# A nanobody against a cyclophilin-like domain

The surface this nanobody covers is made mostly of two stretches of strand and loop, one from early in the target's chain and one from later, with exposed backbone and charged side chains among nonpolar ones. The target is a cyclophilin-like domain-containing protein from Pseudomonadota.

Target sequence: MTHLIEISTNQSRHSVTAALRLDLPQDVIDTFLAATEQPLRMAVDHTMSTGDYFLSRGRPPRHPVQAGSQATPFGGVPVLLSRLKAGDVLYSGGNDMSFAYGPHITEPLVARGPVLARVPVEQLDAFWTFGRDVWEASYRKHELSIITVVRKGA

Starting nanobody: QVQLQESGGGLVQAGGSLRLSCAASEHTFSDYAVGWFRQAPGKEREFVAAINSSGSYTYYADSVKGRFTISRDNAKRTQYLQMSSLKPEDTAVYYCAAAEYLFDVSSSSFWDYWGQGTQVTVSS

The two are predicted to dock like this:
């Protein structure tokens, strides 16, 4: 029993799929599933200091959960962004998701929620290109990037 | 880098029981989920069972549900697969695998570290 999501952007031809984590509390999973009953669209905060990582933000879900923040890490244990693996997709239980699309994350902050999903190894080259296209949109093209997350039937 | 060592394999009669162990070389074992896969000659490797790092989530393939039990003892840095009511079709090399989290447990793409395997042979 596996839930898949598809992650795409207006800035890249590359979309990827990720498998949702099975070992999260049900309220976190249920909030995400509710937020993605329709395609979830989010604007990107790609900064120069983050490396292969960006944060996207959208509208809050109707019934958000606190899945973690820098001040109150998920599970009470802080996870530095530099410890994320390429392929990690994170979810705060609220209005943001973040994407570790490559191995070189330079931001010295704590993750804003748990790893929610992971892009499988065979798609990591595409995911890296996806993230670089978002970066180039921000810094070369000066264009808005919108991230779309859609649940896939399994 | 986590190194995994399986033990407990061997020859057993049909209907019998066997317990496999998976021990990790590193003290960070409690940070990892552990899974078991098996591969019979001429067949694809298949998922058997998984347990997350705290032991609060367990998953089983349909073919072993009710006969196999996965458990862990984080103080001993060891995970166990208790196999009961063994059948000749359970004959395979059993591999232990580890990952931080449970994603698609049946896909090897989500398991980062693998043991070398231990042979289980169930005779009729």
């Amino acid at each position: 029993m596996t839930h898949l999501i598809e992650i795409s952007t207006n800035q890249s031809r590359h979309s990827v799929t990720a498998a949702l984590r099975l070992d999260l509390p049900q309220d976190v999973i249920d909030t995400f599933l509710a937020a993605t009953e329709q395609p979830l669209r989010m604007a990107v905060d790609h900064t120069m200091s983050t490396g292969d990582y960006f944060l996207s933000r959208g509208r809050p879900p109707r019934h958000p959960v606190q899945a973690g923040s820098q001040a109150t890490p998920f599970g009470g244990v802080p996870v530095l962004l530099s410890r994320l693996k390429a392929g990690d997709v994170l979810y705060s239980g609220g209005n943001d998701m973040s994407f570790a699309y490559g191995p070189h994350i330079t931001e010295p902050l704590v993750a804003r929620g748990p790893v929610l999903a992971r892009v499988p190894v065979e798609q990591l080259d595409a995911f890296w290109t996806f993230g670089r296209d978002v970066w180039e949109a921000s810094y070369r093209k000066h264009e808005l990037s919108i991230i779309t997350v859609v649940r896939k039937g399994a | 880098q986590v190194q995994l060592q399986e033990s407990g394999g061997g020859l057993v009669q049909a209907g019998g029981s066997l317990r496999l162990s998976c021990a990790a070389s590193e003290h960070t074992f409690s940070d990892y989920a552990v899974g078991w896969f098996r591969q019979a000659p001429g067949k694809e490797r298949e998922f058997v069972a998984a347990i997350n790092s705290s032991g609060s989530y367990t998953y089983y393939a349909d073919s072993v549900k009710g006969r196999f039990t996965i458990s862990r003892d984080n103080a001993k840095r060891t995970q166990y697969l208790q196999m009961s009511s063994l059948k000749p079709e359970d004959t395979a090399v059993y591999y232990c695998a580890a990952a931080e989290y449970l994603f698609d447990v049946s896909s090897s793409s989500f398991w980062d570290y693998w043991g070398q395997g231990t042979q289980v042979t169930v005779s009729s």

All structures and binding effects described here are computed, not measured. Numbering runs sequentially along each chain rather than following an antibody scheme. Every mutation is in the nanobody, and each variant is compared with its parent, the best design up to that point.

## The CDR2 tyrosines and the first half of CDR3

Against the starting design, the combination of Tyr57 to Leu, Leu102 to Arg and Asp112 to Asn likely loses heavily on binding. In the parent, Tyr57 hydrogen-bonds to the backbone of target Leu24, Leu102 pairs backbone to backbone with target Leu22, and Asp112 forms a salt bridge with target Lys85. The variant has no reliable modelled pose, so the damage cannot be traced to one mutation.

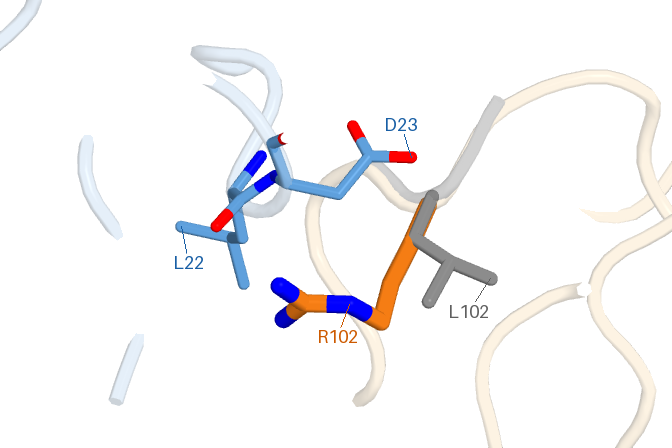
Leu102 to Arg beside target Leu22 and Asp23, with the old side chain gray, the new one orange and target residues blue. Throughout, dashed lines are the polar contacts of just the one model drawn; the text goes by what most predictions agree on, which may be fewer bonds.

Swapped into the parent, Ala33 to Ser and Glu100 to Asp are predicted to boost binding. Glu100 pairs only with the target's Arg118, whereas the shorter Asp100 bridges both Arg118 and Lys85. Ser33, in CDR1, just brushes target Asp23. Better placement of the negative charge is a plausible explanation, though neither mutation is tested alone. Both carry forward.

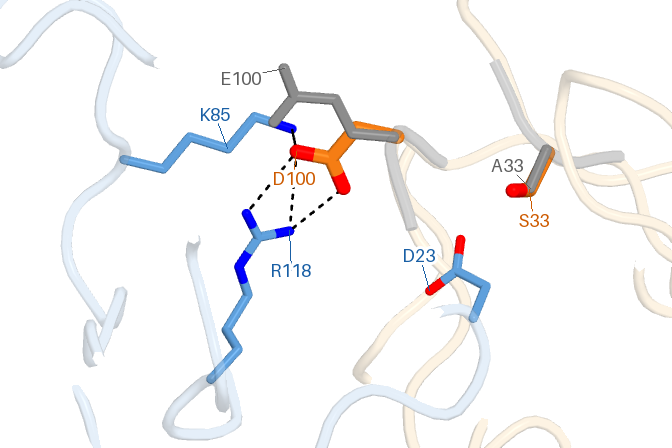
Glu100 to Asp and Ala33 to Ser, with target Asp23, Lys85 and Arg118.

The computed effect of Tyr59 to His with Asp100 to Asn is unfavorable. His59 gives up the tyrosine's packing and backbone hydrogen bond at target Leu22. Asn100 has the shape of aspartate without its charge, and its salt bridges give way to a hydrogen bond with target Arg118. Nearby contacts also shift, with Tyr57 losing its bond to the target backbone. The parent stays.

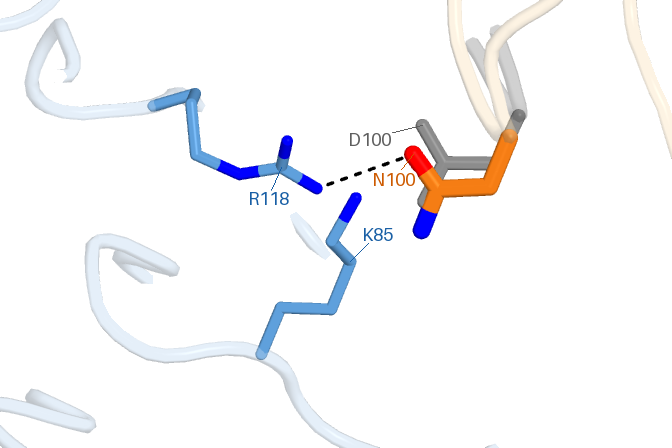
Asp100 to Asn, with target Lys85 and Arg118.

A variant combining Tyr57 to Gln, Tyr59 to Arg and Tyr101 to Met likely loses to the parent by a wide margin. Met101 still lies against the target's Arg21 and Val115, but neither Gln57 nor Arg59 reproduces its tyrosine's hydrogen bond to the target backbone. Flexible polar chains may be poor substitutes for rigid rings that hold a hydroxyl in place.

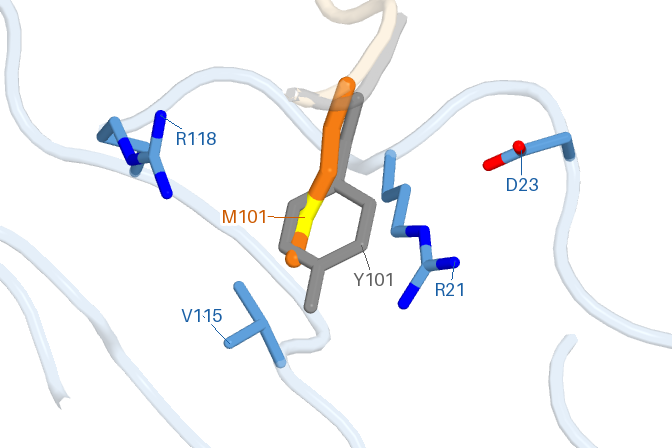
Tyr101 to Met, with target Arg21, Asp23, Val115 and Arg118.

Introducing Tyr59 to Trp and Phe103 to Thr is expected to impair binding severely. The parent's Phe103 spreads across target Ala19, Arg21, Val115, Ala117 and Arg118, joining the two stretches of the site. Threonine is probably too small to cover that patch, and tryptophan lacks the hydroxyl of Tyr59. No dependable pose emerges to test either idea.

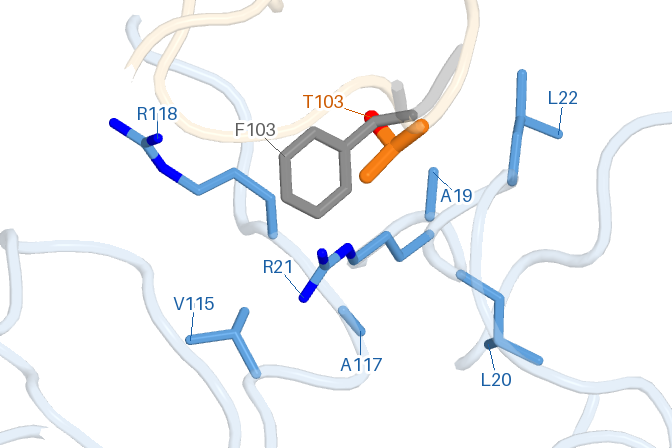
Phe103 to Thr, with target Ala19, Arg21, Val115, Ala117 and Arg118.

## Along CDR3, facing the target's Lys85, Arg118 and Glu122

The predicted effect of Ser108 to Thr with Asp112 to Glu is favorable. Position 108 makes no lasting target contact either way, and Glu112 keeps the salt bridge to target Lys85. The binder's Val105 now packs against target Leu22. The longer acid may let the loop settle more comfortably, although Thr108 could also contribute. This variant becomes the parent.

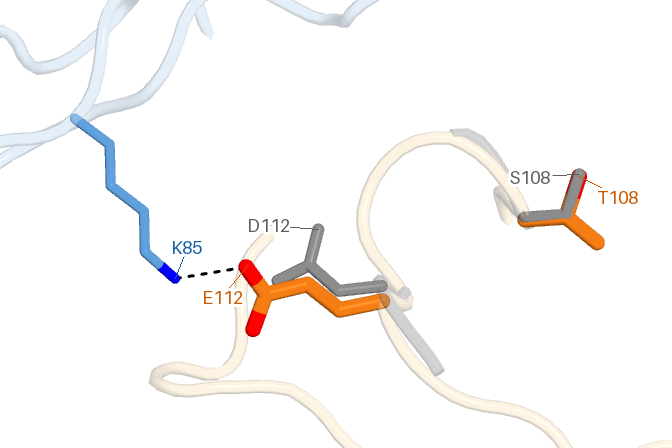
Asp112 to Glu and Ser108 to Thr, with target Lys85.

Against this parent, Asp100 to Glu with Glu112 to Asp likely loses badly. Both acids return to their starting forms, leaving the net charge unchanged. Glu100 pairs only with target Arg118, Asp112 hardly reaches target Lys85, and the binder's Asp104 loses its hydrogen bond to target Thr2. The lysine is left without a salt bridge, suggesting that the placement of these charges matters.

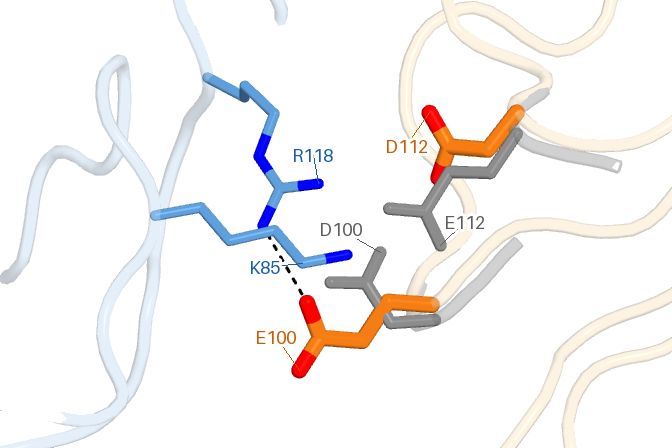
Asp100 to Glu and Glu112 to Asp, with target Lys85 and Arg118.

Swapped in together, Ser33 to Val and Phe110 to Tyr are predicted to weaken binding sharply. Tyr110 keeps the ring's packing on target Ala19, Arg118 and Pro120 and adds a hydrogen bond to the Arg118 backbone. Val33, like serine, only grazes target Asp23. In CDR2, however, Asn52 and Tyr57 come away from Asp23, and Tyr57 loses its bond to target Leu24. A local gain can evidently accompany larger losses elsewhere.

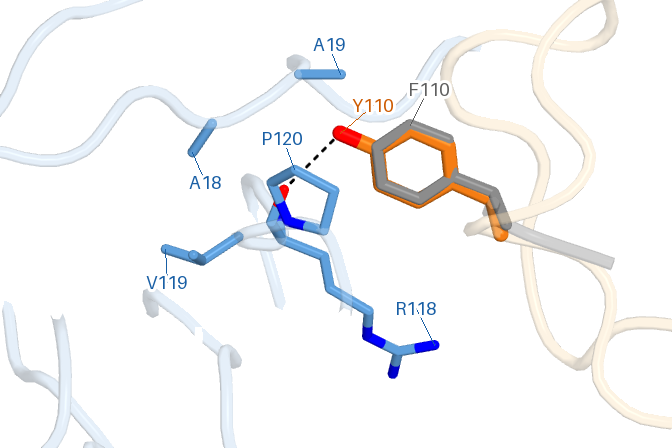
Phe110 to Tyr, with target Ala19, Arg118 and Pro120.

The computed effect of Ser54 to Asp with Ser107 to Asp is roughly neutral. Neither serine holds a steady target contact, nor does Asp54. Asp107 sits near the like charge of target Glu122, the binder's Ser109 loses its hydrogen bond to that glutamate, and Val105 leaves target Leu22. The tie suggests that these contacts contribute only modestly. The parent is kept.

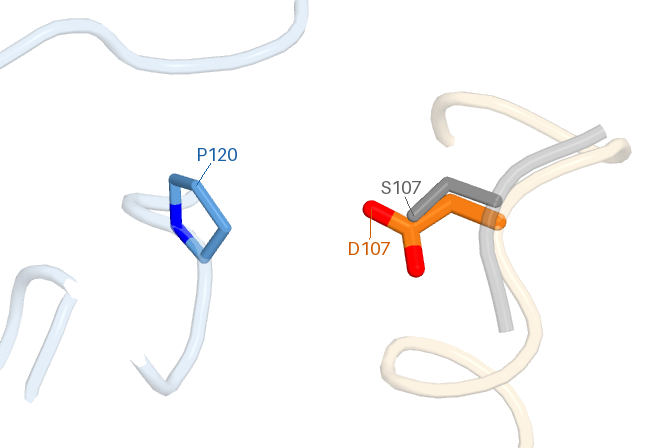
Ser107 to Asp, with target Pro120.

Together, Tyr101 to Pro, Asp104 to Ser and Ser109 to Met likely lose a great deal of binding. They remove a ring lying on target Arg21 and Val115 and the side chains that hydrogen-bond to target Thr2 and Glu122. Proline might also distort the backbone next to the binder's Leu102, but the variant yields no trustworthy pose to show it.

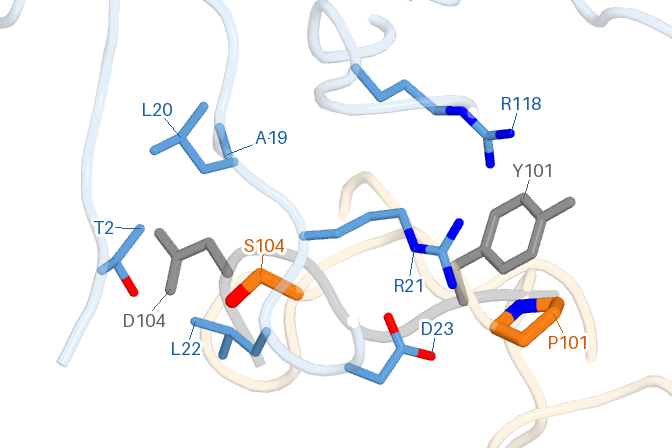
Tyr101 to Pro and Asp104 to Ser laid onto the parent's pose, with target Thr2, Arg21, Leu22 and Arg118.

## Around the target's Asp23

Placed in the parent, Asn52 to Asp and Ser53 to Trp are expected to impair binding. Asn52 rests against target Asp23, and Asp52 keeps that position while bringing a negative charge up to another, which probably costs energy. Trp53, replacing a serine with no steady contact, only skims Asp23 despite its bulk. Neither is retained.

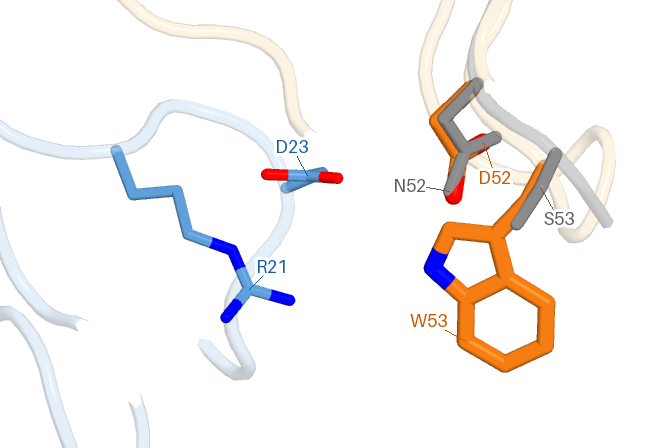
Asn52 to Asp and Ser53 to Trp, with target Arg21 and Asp23.

The predicted effect of Tyr57 to Phe, Tyr101 to Phe and Leu102 to Met is strongly detrimental. These mutations look conservative: Phe101 still covers target Arg21 and Val115, and Met102 keeps the backbone bonds to target Leu22 and Asp23. Phe57 still packs on Asp23 but, without a hydroxyl, cannot bond to the backbone of target Leu24. That loss is the leading suspect, though it is not isolated.

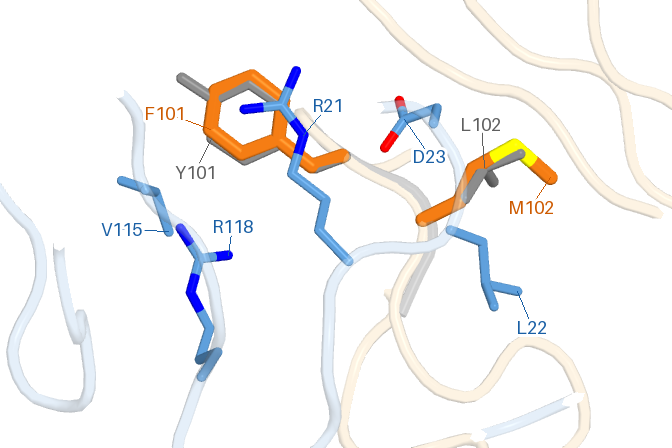
Leu102 to Met and Tyr101 to Phe, with target Arg21, Leu22, Asp23 and Val115.

Against the parent, Ser53 to Asn, Ser56 to Lys and Thr58 to Ile likely win on binding. None of these CDR2 positions touches the target steadily before or after, and the binder's Asp104 even loses its hydrogen bond to target Thr2. The contacts do not explain the gain. All three mutations carry forward.

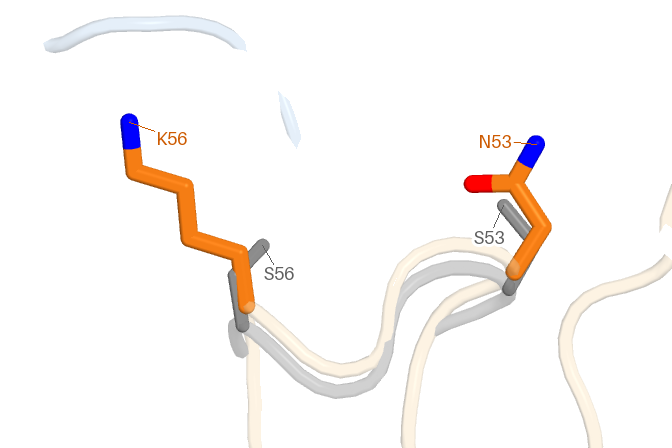
Ser53 to Asn and Ser56 to Lys, with no target residue close enough to be drawn.

Swapping in Ser33 to Val, Leu102 to Ile and Ser109 to Thr is predicted to reduce binding. Ile102 preserves the backbone bonds and adds packing on target Leu22, but the binder's Val105 loses its own contact there. Thr109 trades the hydrogen bond with target Glu122 for contact with Pro120. Val33 still only brushes target Asp23, and Asn52 again leaves that residue, hinting that valine disturbs CDR2. The parent stands.

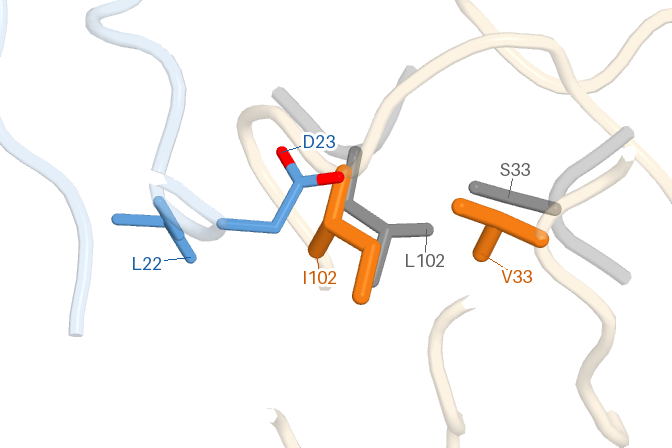
Leu102 to Ile and Ser33 to Val, with target Leu22 and Asp23.

## The aromatic side chains and their neighbors

The computed effect of Asp100 to Glu with Phe110 to Gly is highly unfavorable. This time Glu100 bridges both target Lys85 and Arg118, so glutamate can reach both in some settings. Gly110 abandons the packing on target Ala19, Arg118 and Pro120, and neighboring Ser109 lets go of target Glu122. The missing ring, perhaps with added loop flexibility, is the likelier cause.

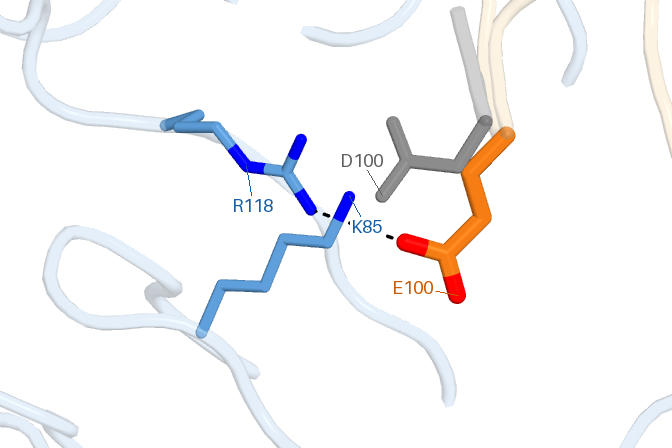
Asp100 to Glu, with target Lys85 and Arg118.

Compared with the parent, Ser33 to Lys, Tyr57 to His and Phe103 to Ile likely lose by a large margin. Lys33 gains a salt bridge to target Asp23, but His57 makes no steady contact, and Ile103 no longer reaches target Val115 or Ala117. The new charge pair apparently cannot make up for the lost packing and backbone hydrogen bond.

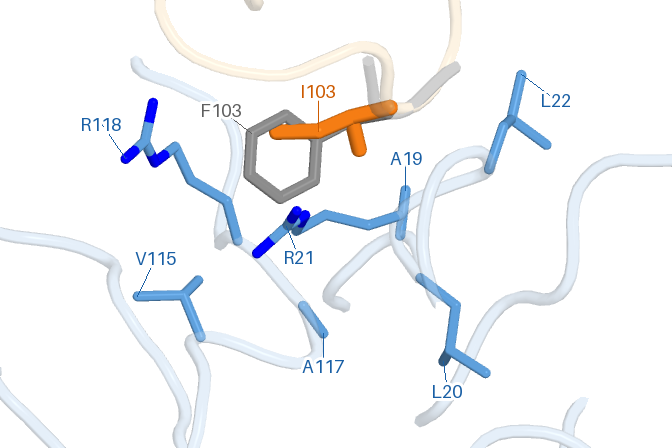
Phe103 to Ile, with target Ala19, Arg21, Val115, Ala117 and Arg118.

Introduced together, Ser33 to Leu, Phe103 to Tyr and Ser109 to Val are expected to impair binding greatly. Leucine adds bulk near target Asp23, tyrosine brings a hydroxyl to a largely nonpolar contact, and valine cannot hydrogen-bond to target Glu122 as serine does. Any of these could matter, as no convincing pose is found.

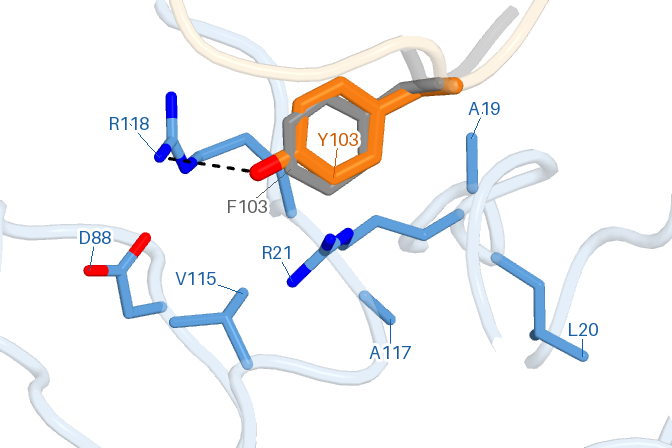
Phe103 to Tyr, with target Ala19, Arg21, Asp88, Val115, Ala117 and Arg118.

The predicted effect of Tyr57 to Trp, Tyr101 to Pro and Leu102 to Phe is severely detrimental. The variant removes the hydroxyl facing target Leu24 and the ring on target Arg21 and Val115, and enlarges the side chain against target Asp23. As with the earlier Pro101 variant, the pose is too uncertain to read, and the parent is kept.

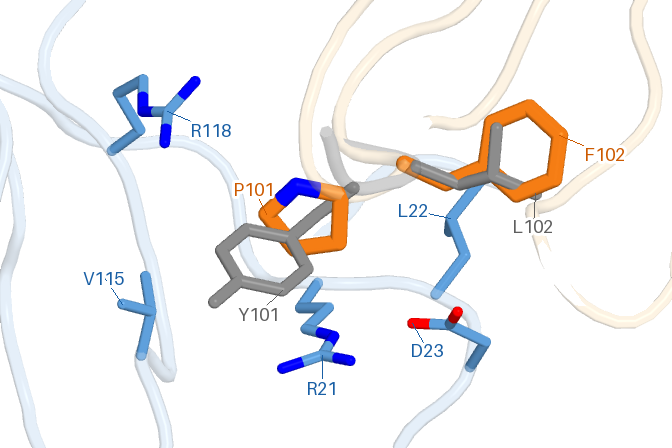
Leu102 to Phe and Tyr101 to Pro, with target Arg21, Leu22, Asp23 and Val115.

## The interface as a whole

The best design carries Ser33, Asn53, Lys56, Ile58, Asp100, Thr108 and Glu112. It has a confidently modelled interface and is predicted to bind far better than the starting nanobody.

Final nanobody: QVQLQESGGGLVQAGGSLRLSCAASEHTFSDYSVGWFRQAPGKEREFVAAINNSGKYIYYADSVKGRFTISRDNAKRTQYLQMSSLKPEDTAVYYCAAADYLFDVSSTSFWEYWGQGTQVTVSS

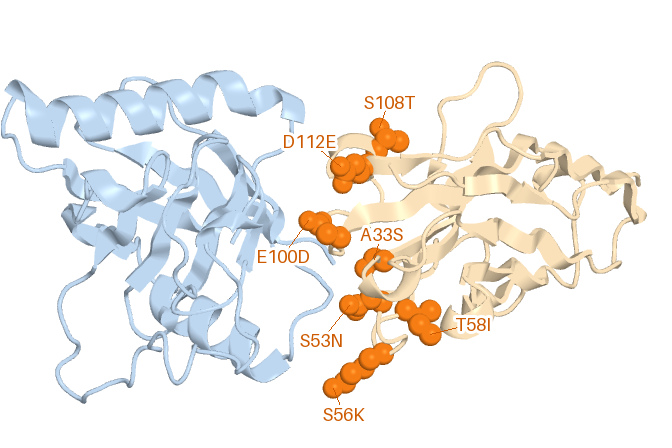
The whole final complex, with the target pale blue, the binder pale orange and side chains that differ from the start as orange spheres.

Because mutations always come in groups, preferences at single positions remain inferences. Along the target's Leu22 to Leu24, the predictions favor a binder that satisfies exposed backbone, through tyrosines at 57 and 59 and the main chain of Leu102. Over the target's Ala19, Arg21 and Val115 to Pro120, they favor broad aromatic cover from Tyr101, Phe103 and Phe110. The target's Lys85 and Arg118 are best met by a short acid at 100 and a longer one at 112.

Near target Asp23, the predictions favor a neutral Asn52 and a small Ser33. They argue against an acid at 52, proline at 101, neutralizing the binder's acids, shrinking its phenylalanines or replacing its CDR2 tyrosines, even where the same variant gains a hydrogen bond or salt bridge.